Designing a minibinder for Opistoporin-1

How can a small helical binder cover a surface that mixes oily side chains with charged ones? On the scorpion venom peptide Opistoporin-1, the site sets tryptophans, phenylalanines and methionines beside lysines and aspartates. Burying the nonpolar groups is favorable, but taking water from a charge is costly unless a polar partner replaces it.

Target sequence: MNRKLLFVTLMVTMLVMQPSEGGKVWDWIKSTAKKLWNSEPVKELKNTALNAAKNLVAEKIGATPSEAGQMPFDEFMDILYE

The 67-residue starting binder: NLARALLINFLGEVVLLDKIAKVINKGEEEGESEEEVEEKVIKAITYHETKRNAYLKRVIEEELASQ

Folding the sequences together gives this model.
Amino acid sequence: MNRKLLFVTLMVTMLVMQPSEGGKVWDWIKSTAKKLWNSEPVKELKNTALNAAKNLVAEKIGATPSEAGQMPFDEFMDILYE
Amino acid sequence: NLARALLINFLGEVVLLDKIAKVINKGEEEGESEEEVEEKVIKAITYHETKRNAYLKRVIEEELASQ
Repeated sequence: MNRKLLFVTLMVTMLVMQPSEGGKVWDWIKSTAKKLWNSEPVKELKNTALNAAKNLVAEKIGATPSEAGQMPFDEFMDILYE
Repeated sequence: NLARALLINFLGEVVLLDKIAKVINKGEEEGESEEEVEEKVIKAITYHETKRNAYLKRVIEEELASQ
């Protein structure tokens, strides 16, 4: 639960801060991202969530999850939030 | 419908974090300046926020209209 709270806190920080004024937020984002990605419980959650995202996008475009995983980030986000 | 929207938002946040990590790692490998890497990270965050906010606004408006 503490790890999910940290993740939610990062998301809220991104929501509230405008990146153009967030030079010092950049240092915090960099440190927090590395900490989250190196955590063992987050690794399992990350992989599960990334696979679920690929499956959803693949279903929307009538492709395989592998094909969806090859998409550029911007296009992937467009379809995910469609 | 609200539960689905929260799940999609969660998945989008995880995809963004994965993109940020990849941009940072690649910048370190290629010796990019911190300013170059920061600009790429900010672009990814800004794009995601735009799409997420528009999506969540639509979901909320649809839920209110259904009442």

Every structure and outcome here is a computer prediction, not a measurement. Each variant is made from and compared with the current lead, initially the starting binder. Residues belong to the binder unless marked as the target's.

1. Problem: Would E28S with Y47H mature affinity? Solution: No, predicted affinity stays flat, and the starting binder remains the current lead. S28, in helix 1, gives up the salt bridge to target K34. H47, in helix 2, keeps tyrosine's hydrogen bond to target D78 and adds one to the backbone of target D74, perhaps offsetting that loss.

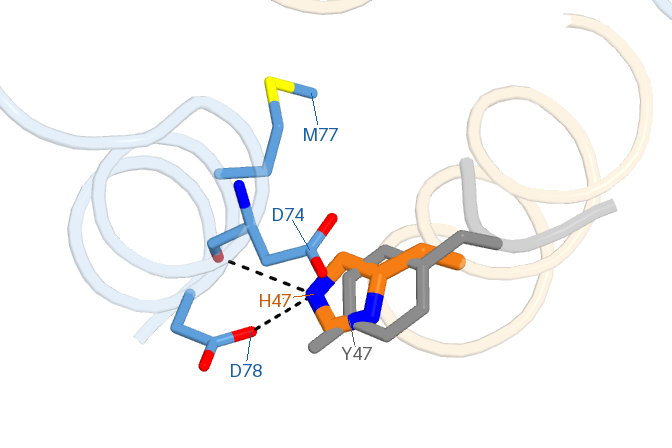
Y47H beside target D74, M77 and D78, with the old side chain gray, the new one orange and target residues blue. These views use one predicted model apiece and draw its polar contacts as dashes; the description keeps to bonds found in a majority of the models.

2. Problem: How do G12E and L17Y rate as changes to binding? Solution: Very harmful, by prediction. Both helix 1 positions only graze the target beforehand, G12 near target M77, L80 and Y81. The variant cannot be placed reliably, so crowding by a charged glutamate at position 12 is only a guess.

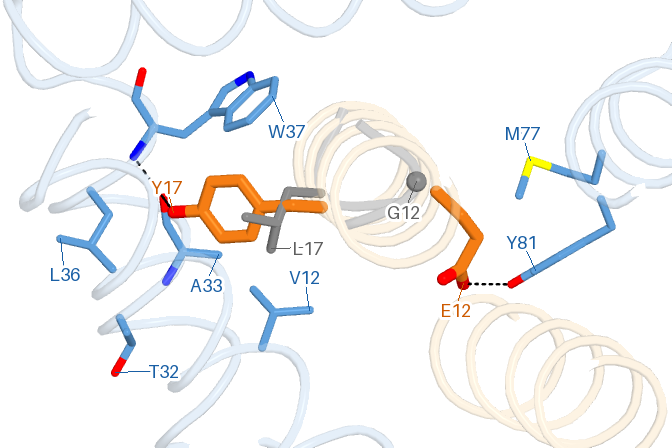
L17Y and G12E with target L36, W37, M77 and Y81.

3. Problem: Should the I8L, E28R, E38R variant bind worse than the current lead? Solution: Yes, it is predicted to bind worse. In helix 1, I8 rests against target L80 and Y81, which leucine only brushes, suggesting that shape matters here. R28 forfeits the salt bridge to target K34, while position 38 stays on target W26.

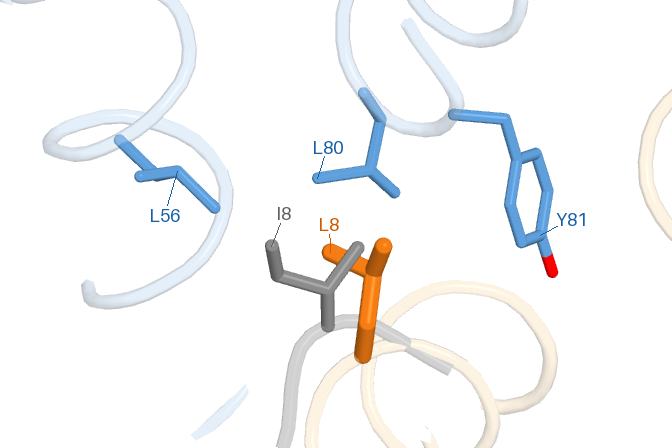
I8L with target L56, L80 and Y81.

4. Problem: Would V15A with L16I improve affinity? Solution: No, the pair erodes predicted affinity. These helix 1 residues cover a nonpolar patch, V15 touching target F73, F76 and M77, and L16 target F73. Alanine may leave it underfilled, though there is no dependable model of the new complex.

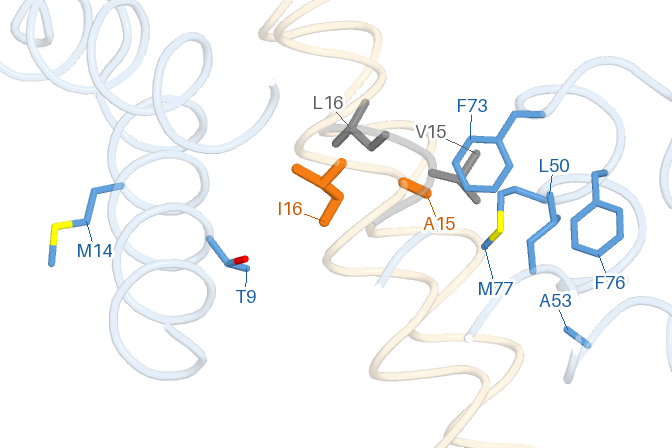
V15A and L16I with target F73, F76 and M77.

5. Problem: How do E13L, D18E and A21S, all in helix 1, rate together? Solution: Beneficial to predicted binding, and all three are carried forward. L13 lies against target M11 and L15, where glutamate made little contact. The longer E18 keeps aspartate's packing and reaches target K46 for a salt bridge, and both E18 and S21 gain hydrogen bonds to target W37. Any of these could contribute.

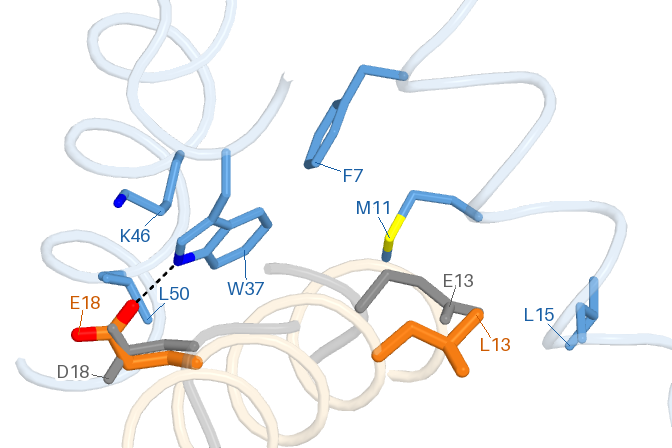
E13L and D18E with target M11, L15, W37 and K46.

6. Problem: Should the R52Y, Y55L variant bind worse than the current lead? Solution: Yes, far worse in the prediction. Both helix 2 positions still touch target Y81, but Y52 loses arginine's packing and backbone hydrogen bond with target L15. Leucine may also be a poorer partner for target Y81 than an aromatic ring.

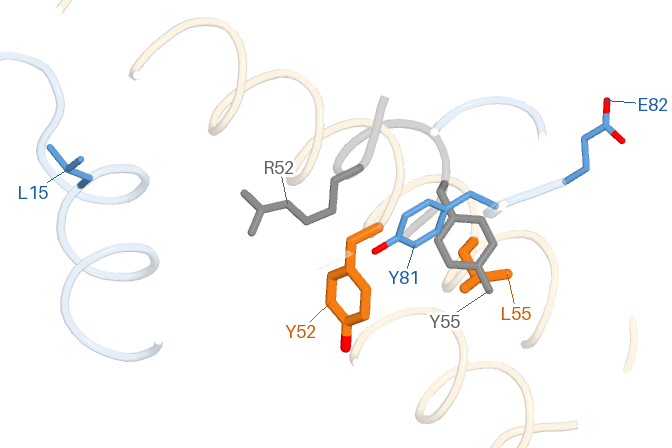
R52Y and Y55L with target L15, Y81 and E82.

7. Problem: Would L17M with E38R count as affinity-maturing? Solution: Yes, predicted affinity rises, and both join the current lead. Flexible M17 keeps target W37 while exchanging target F7, M11 and M14 for target L15, T32 and A33. In helix 2, R38 settles against target W26, which glutamate only skimmed in the preceding lead. Arginine suits aromatic faces, but E38R also appears in the losing variant 3, so its share is uncertain.

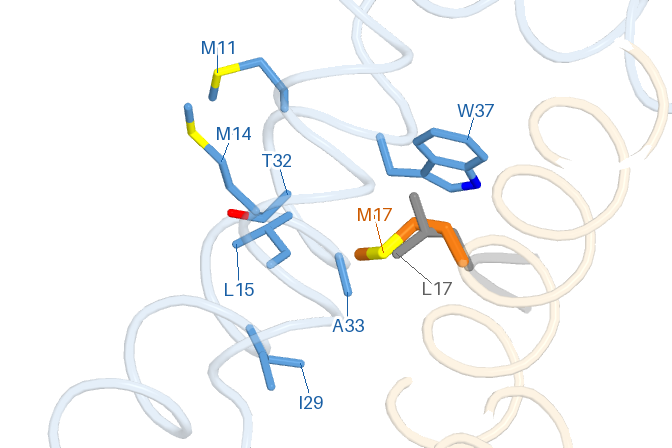
L17M with target L15, T32, A33 and W37.

8. Problem: How do R4K and I8A rate for binding? Solution: The prediction is of severe harm. Alanine hardly reaches the patch of target L56, L80 and Y81 that I8 covers. K4 no longer sits near the like charge of target K60, which should be no penalty, so lost packing seems the likelier cause.

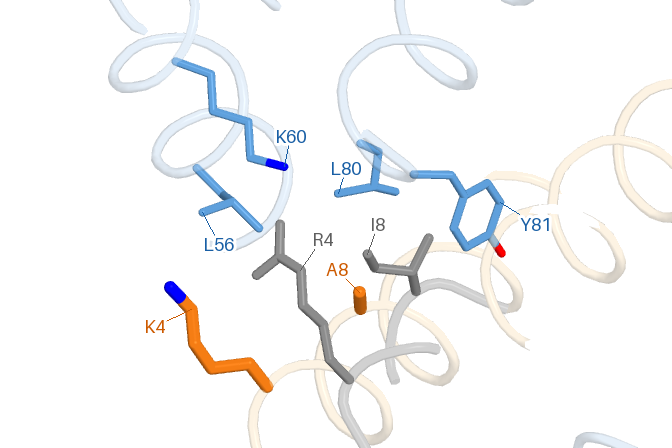
I8A and R4K with target L56, K60, L80 and Y81.

9. Problem: Should R38Y with E49K weaken binding? Solution: Yes, modelled binding is weaker. Y38 still lies on target W26, and position 49, in helix 2, trades packing against target V16 for a hydrogen bond to the backbone of target M17. These contacts do not clearly explain the decline.

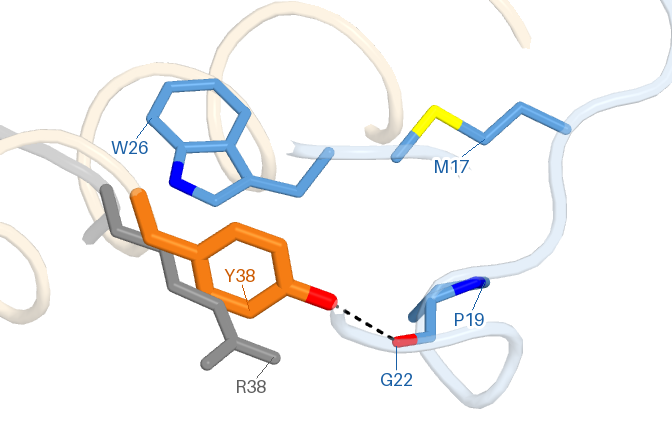
R38Y with target P19, G22 and W26.

10. Problem: Would I8A, Y47K and A65K mature affinity? Solution: No, computed affinity falls. A8 again pulls back from the nonpolar patch. K47 replaces a hydrogen bond to target D78 with a salt bridge to target D74, and position 65 has no lasting contact either way. The gap at position 8 is a plausible cause.

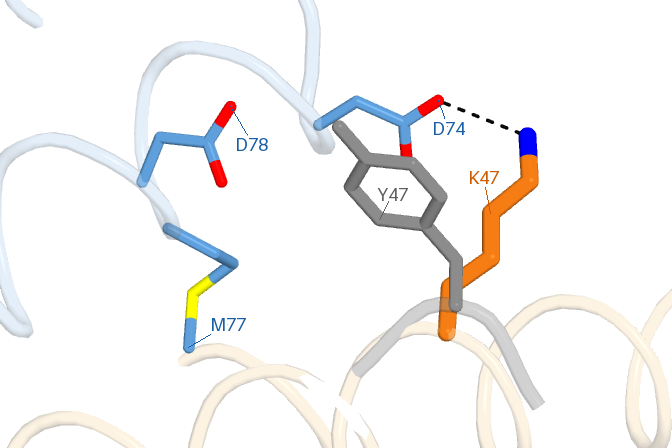
Y47K with target D74, M77 and D78.

11. Problem: How do V14W, K19L and R58V rate? Solution: Strongly harmful to predicted binding. In the current lead, V14 fits among target W37, A49 and L50, K19 leans on target F73, and R58 hydrogen-bonds to the backbone of target Y81. Tryptophan may be too bulky for valine's place, but no trustworthy arrangement emerges to show it.

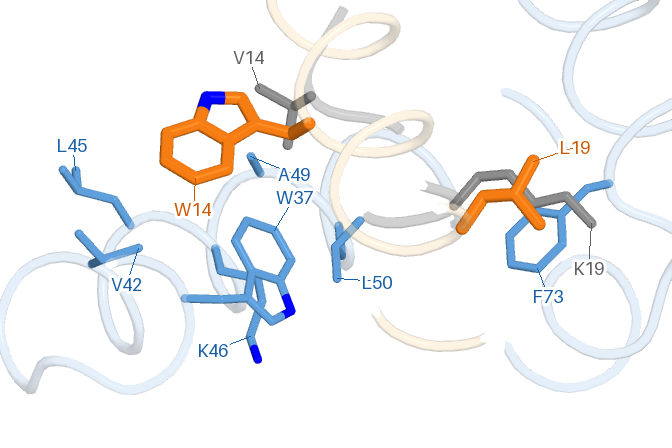
V14W and K19L with target W37, A49, L50 and F73.

12. Problem: Should the L13F, R38A variant bind worse than the current lead? Solution: Yes, it is expected to bind much worse. F13 loses leucine's contacts with target V12 and V16, although A38 still touches target W26. The binder also shifts, and its M17 leaves target T32 and A33, so the damage may extend beyond the changed positions.

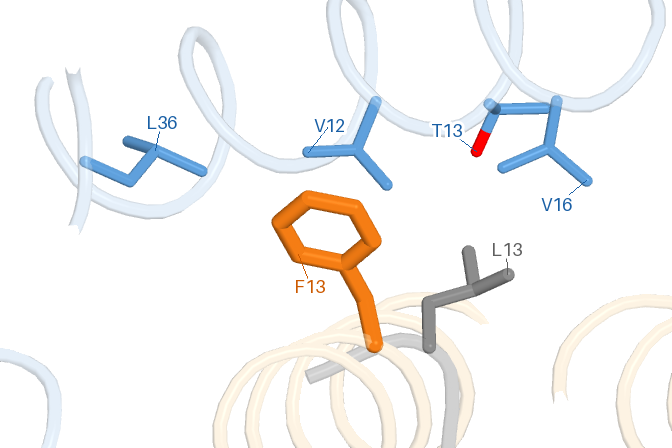
L13F with target V12, T13 and V16.

13. Problem: Would L7R with K19Y mature affinity? Solution: Yes, predicted affinity improves, and both helix 1 changes are kept. Y19 meets target F73 as lysine did, but offers ring against ring. R7 lightly touches target A52 and L56, where leucine had no stable contact, and nearby F10 gains target F7 and M11. Neither change is tested alone.

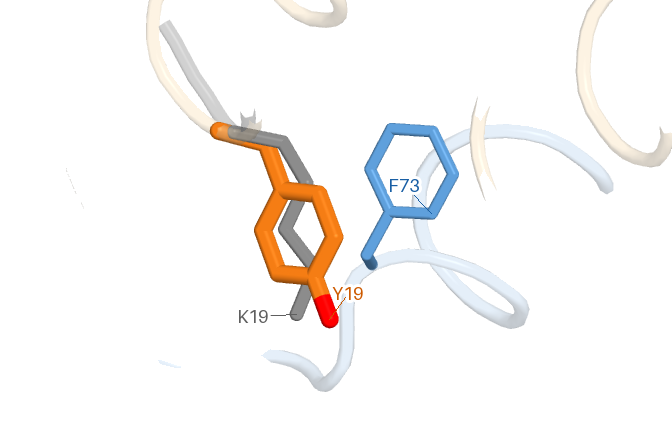
K19Y with target F73.

14. Problem: How do K22R and K26E rate for binding? Solution: Harmful, the prediction says. Neither helix 1 position holds the target before or after, so direct contacts give no explanation. Elsewhere, L13 loses target M14 and S21 loses a hydrogen bond to the backbone of target A33.

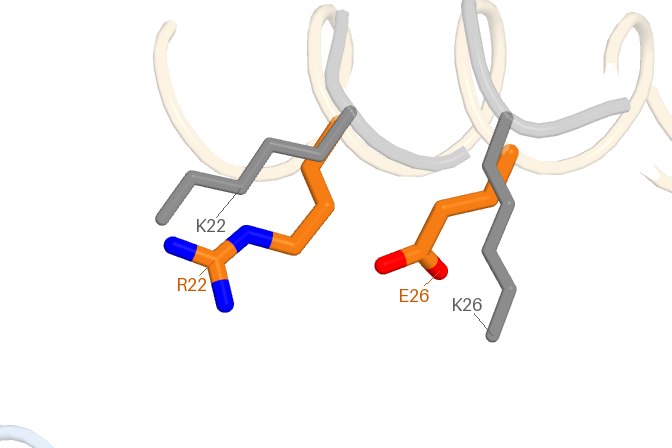
K22R and K26E, with no target residue near enough to draw.

15. Problem: Should I8A, N9E and V37I together weaken binding? Solution: Yes, weaker binding is predicted. A8 keeps target Y81 but loses target L80, position 9 remains marginal, and I37 stays on target W26 as valine did. This fits a need for isoleucine at position 8 without isolating it.

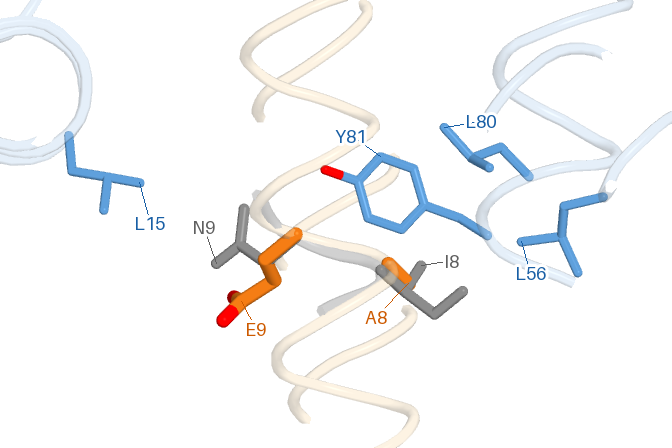
I8A and N9E with target L15, L56, L80 and Y81.

16. Problem: Would F10E, Y47F and Y55D raise affinity? Solution: No, computed affinity drops sharply. E10 abandons target F7 and M11. F47 lacks the hydroxyl that bonded to target D78, and D55 puts a charge where a ring lay against target Y81. Each could carry part of the cost.

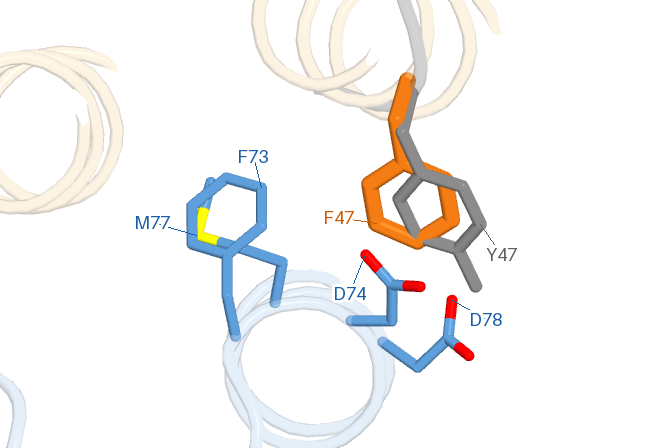
Y47F with target F73, D74, M77 and D78, the old binder laid onto the new pose.

17. Problem: How do M17A and E18N rate? Solution: Very damaging to modelled binding. A17 retains target W37 but loses methionine's reach to target M14 and T32. N18 touches target W37 and L50 without glutamate's hydrogen bond to the tryptophan. Both replacements may simply be too short.

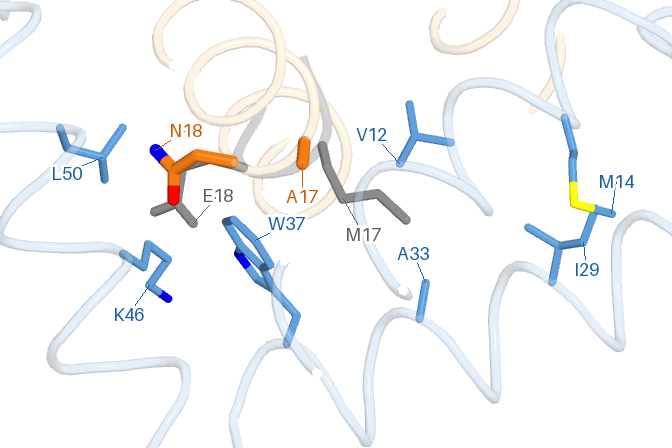
M17A and E18N with target M14, W37 and L50.

18. Problem: Should the L13E, M17I variant bind worse than the current lead? Solution: Yes, worse by prediction. Restoring glutamate at position 13 gives up target M14 and L15, nonpolar partners that probably suit a charge poorly. Branched I17 keeps target W37 but swaps target M14 and T32 for target V8.

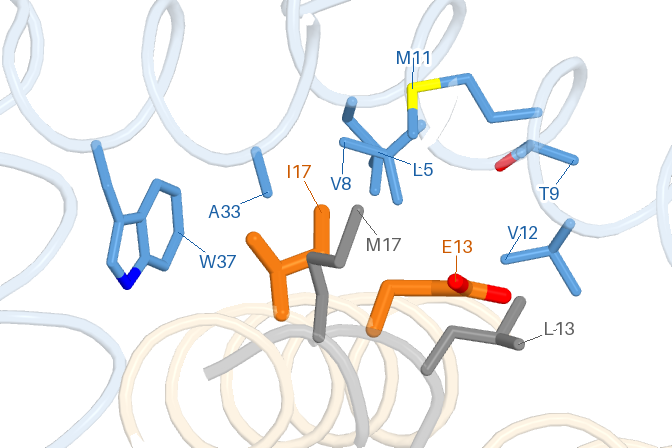
M17I and L13E with target V8, T9, V12 and W37.

19. Problem: Would M17Y with R58H mature affinity? Solution: No, predicted affinity declines. Y17 holds target M14 and W37 and takes target M11 in place of target T32. H58, in helix 2, loses the hydrogen bond to the backbone of target Y81, perhaps because histidine lacks arginine's reach. Either change could be responsible.

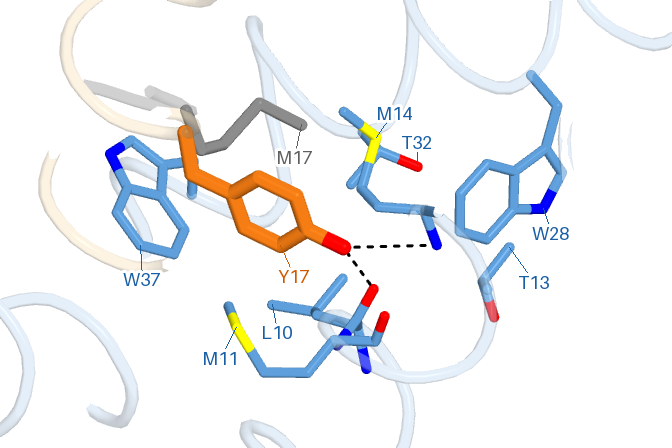
M17Y with target M11, M14, T32 and W37.

The best design overall is variant 13, which carries L7R, E13L, L17M, D18E, K19Y, A21S and E38R. It is predicted to bind far better than the starting binder, and its interface is modelled with confidence.

Final sequence: NLARALRINFLGLVVLMEYISKVINKGEEEGESEEEVREKVIKAITYHETKRNAYLKRVIEEELASQ

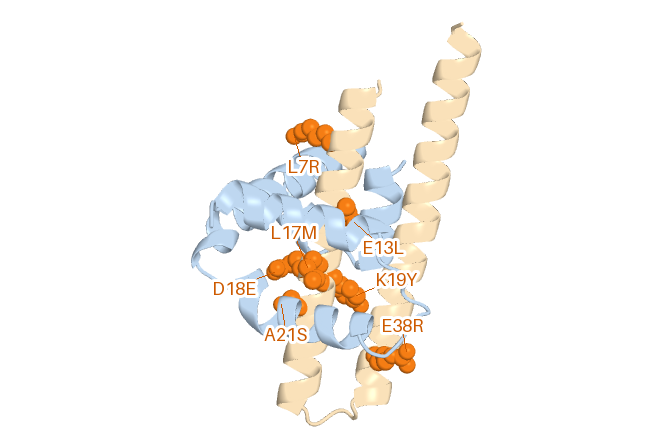
The final complex, with the target pale blue, the binder pale orange and side chains that differ from the start as orange spheres.

The predictions favor a largely nonpolar face on helix 1. It places isoleucine at position 8 against target L80 and Y81, and compact valines at 14 and 15 against target L50 and F76 respectively. F10, L13 and flexible M17 meet the target's oily N-terminal stretch, though their exact partners vary between models. Around this face, E18 hydrogen-bonds to target W37 and S21 to the backbone of target A33, while aromatic Y19 meets target F73.

On helix 2, the favored designs set R38 against target W26 and keep long or aromatic polar side chains at the target's C-terminal end: Y47 and K51 for target D78, and H48, R52, Y55 and R58 around target Y81.

The predictions disfavor shrinking positions 8, 15 or 17, placing large rings at 13 or 14, putting acids at 10, 12, 13 or 55, and replacing the arginines at 38, 52 or 58. Because every variant combines changes, each of these preferences is an inference.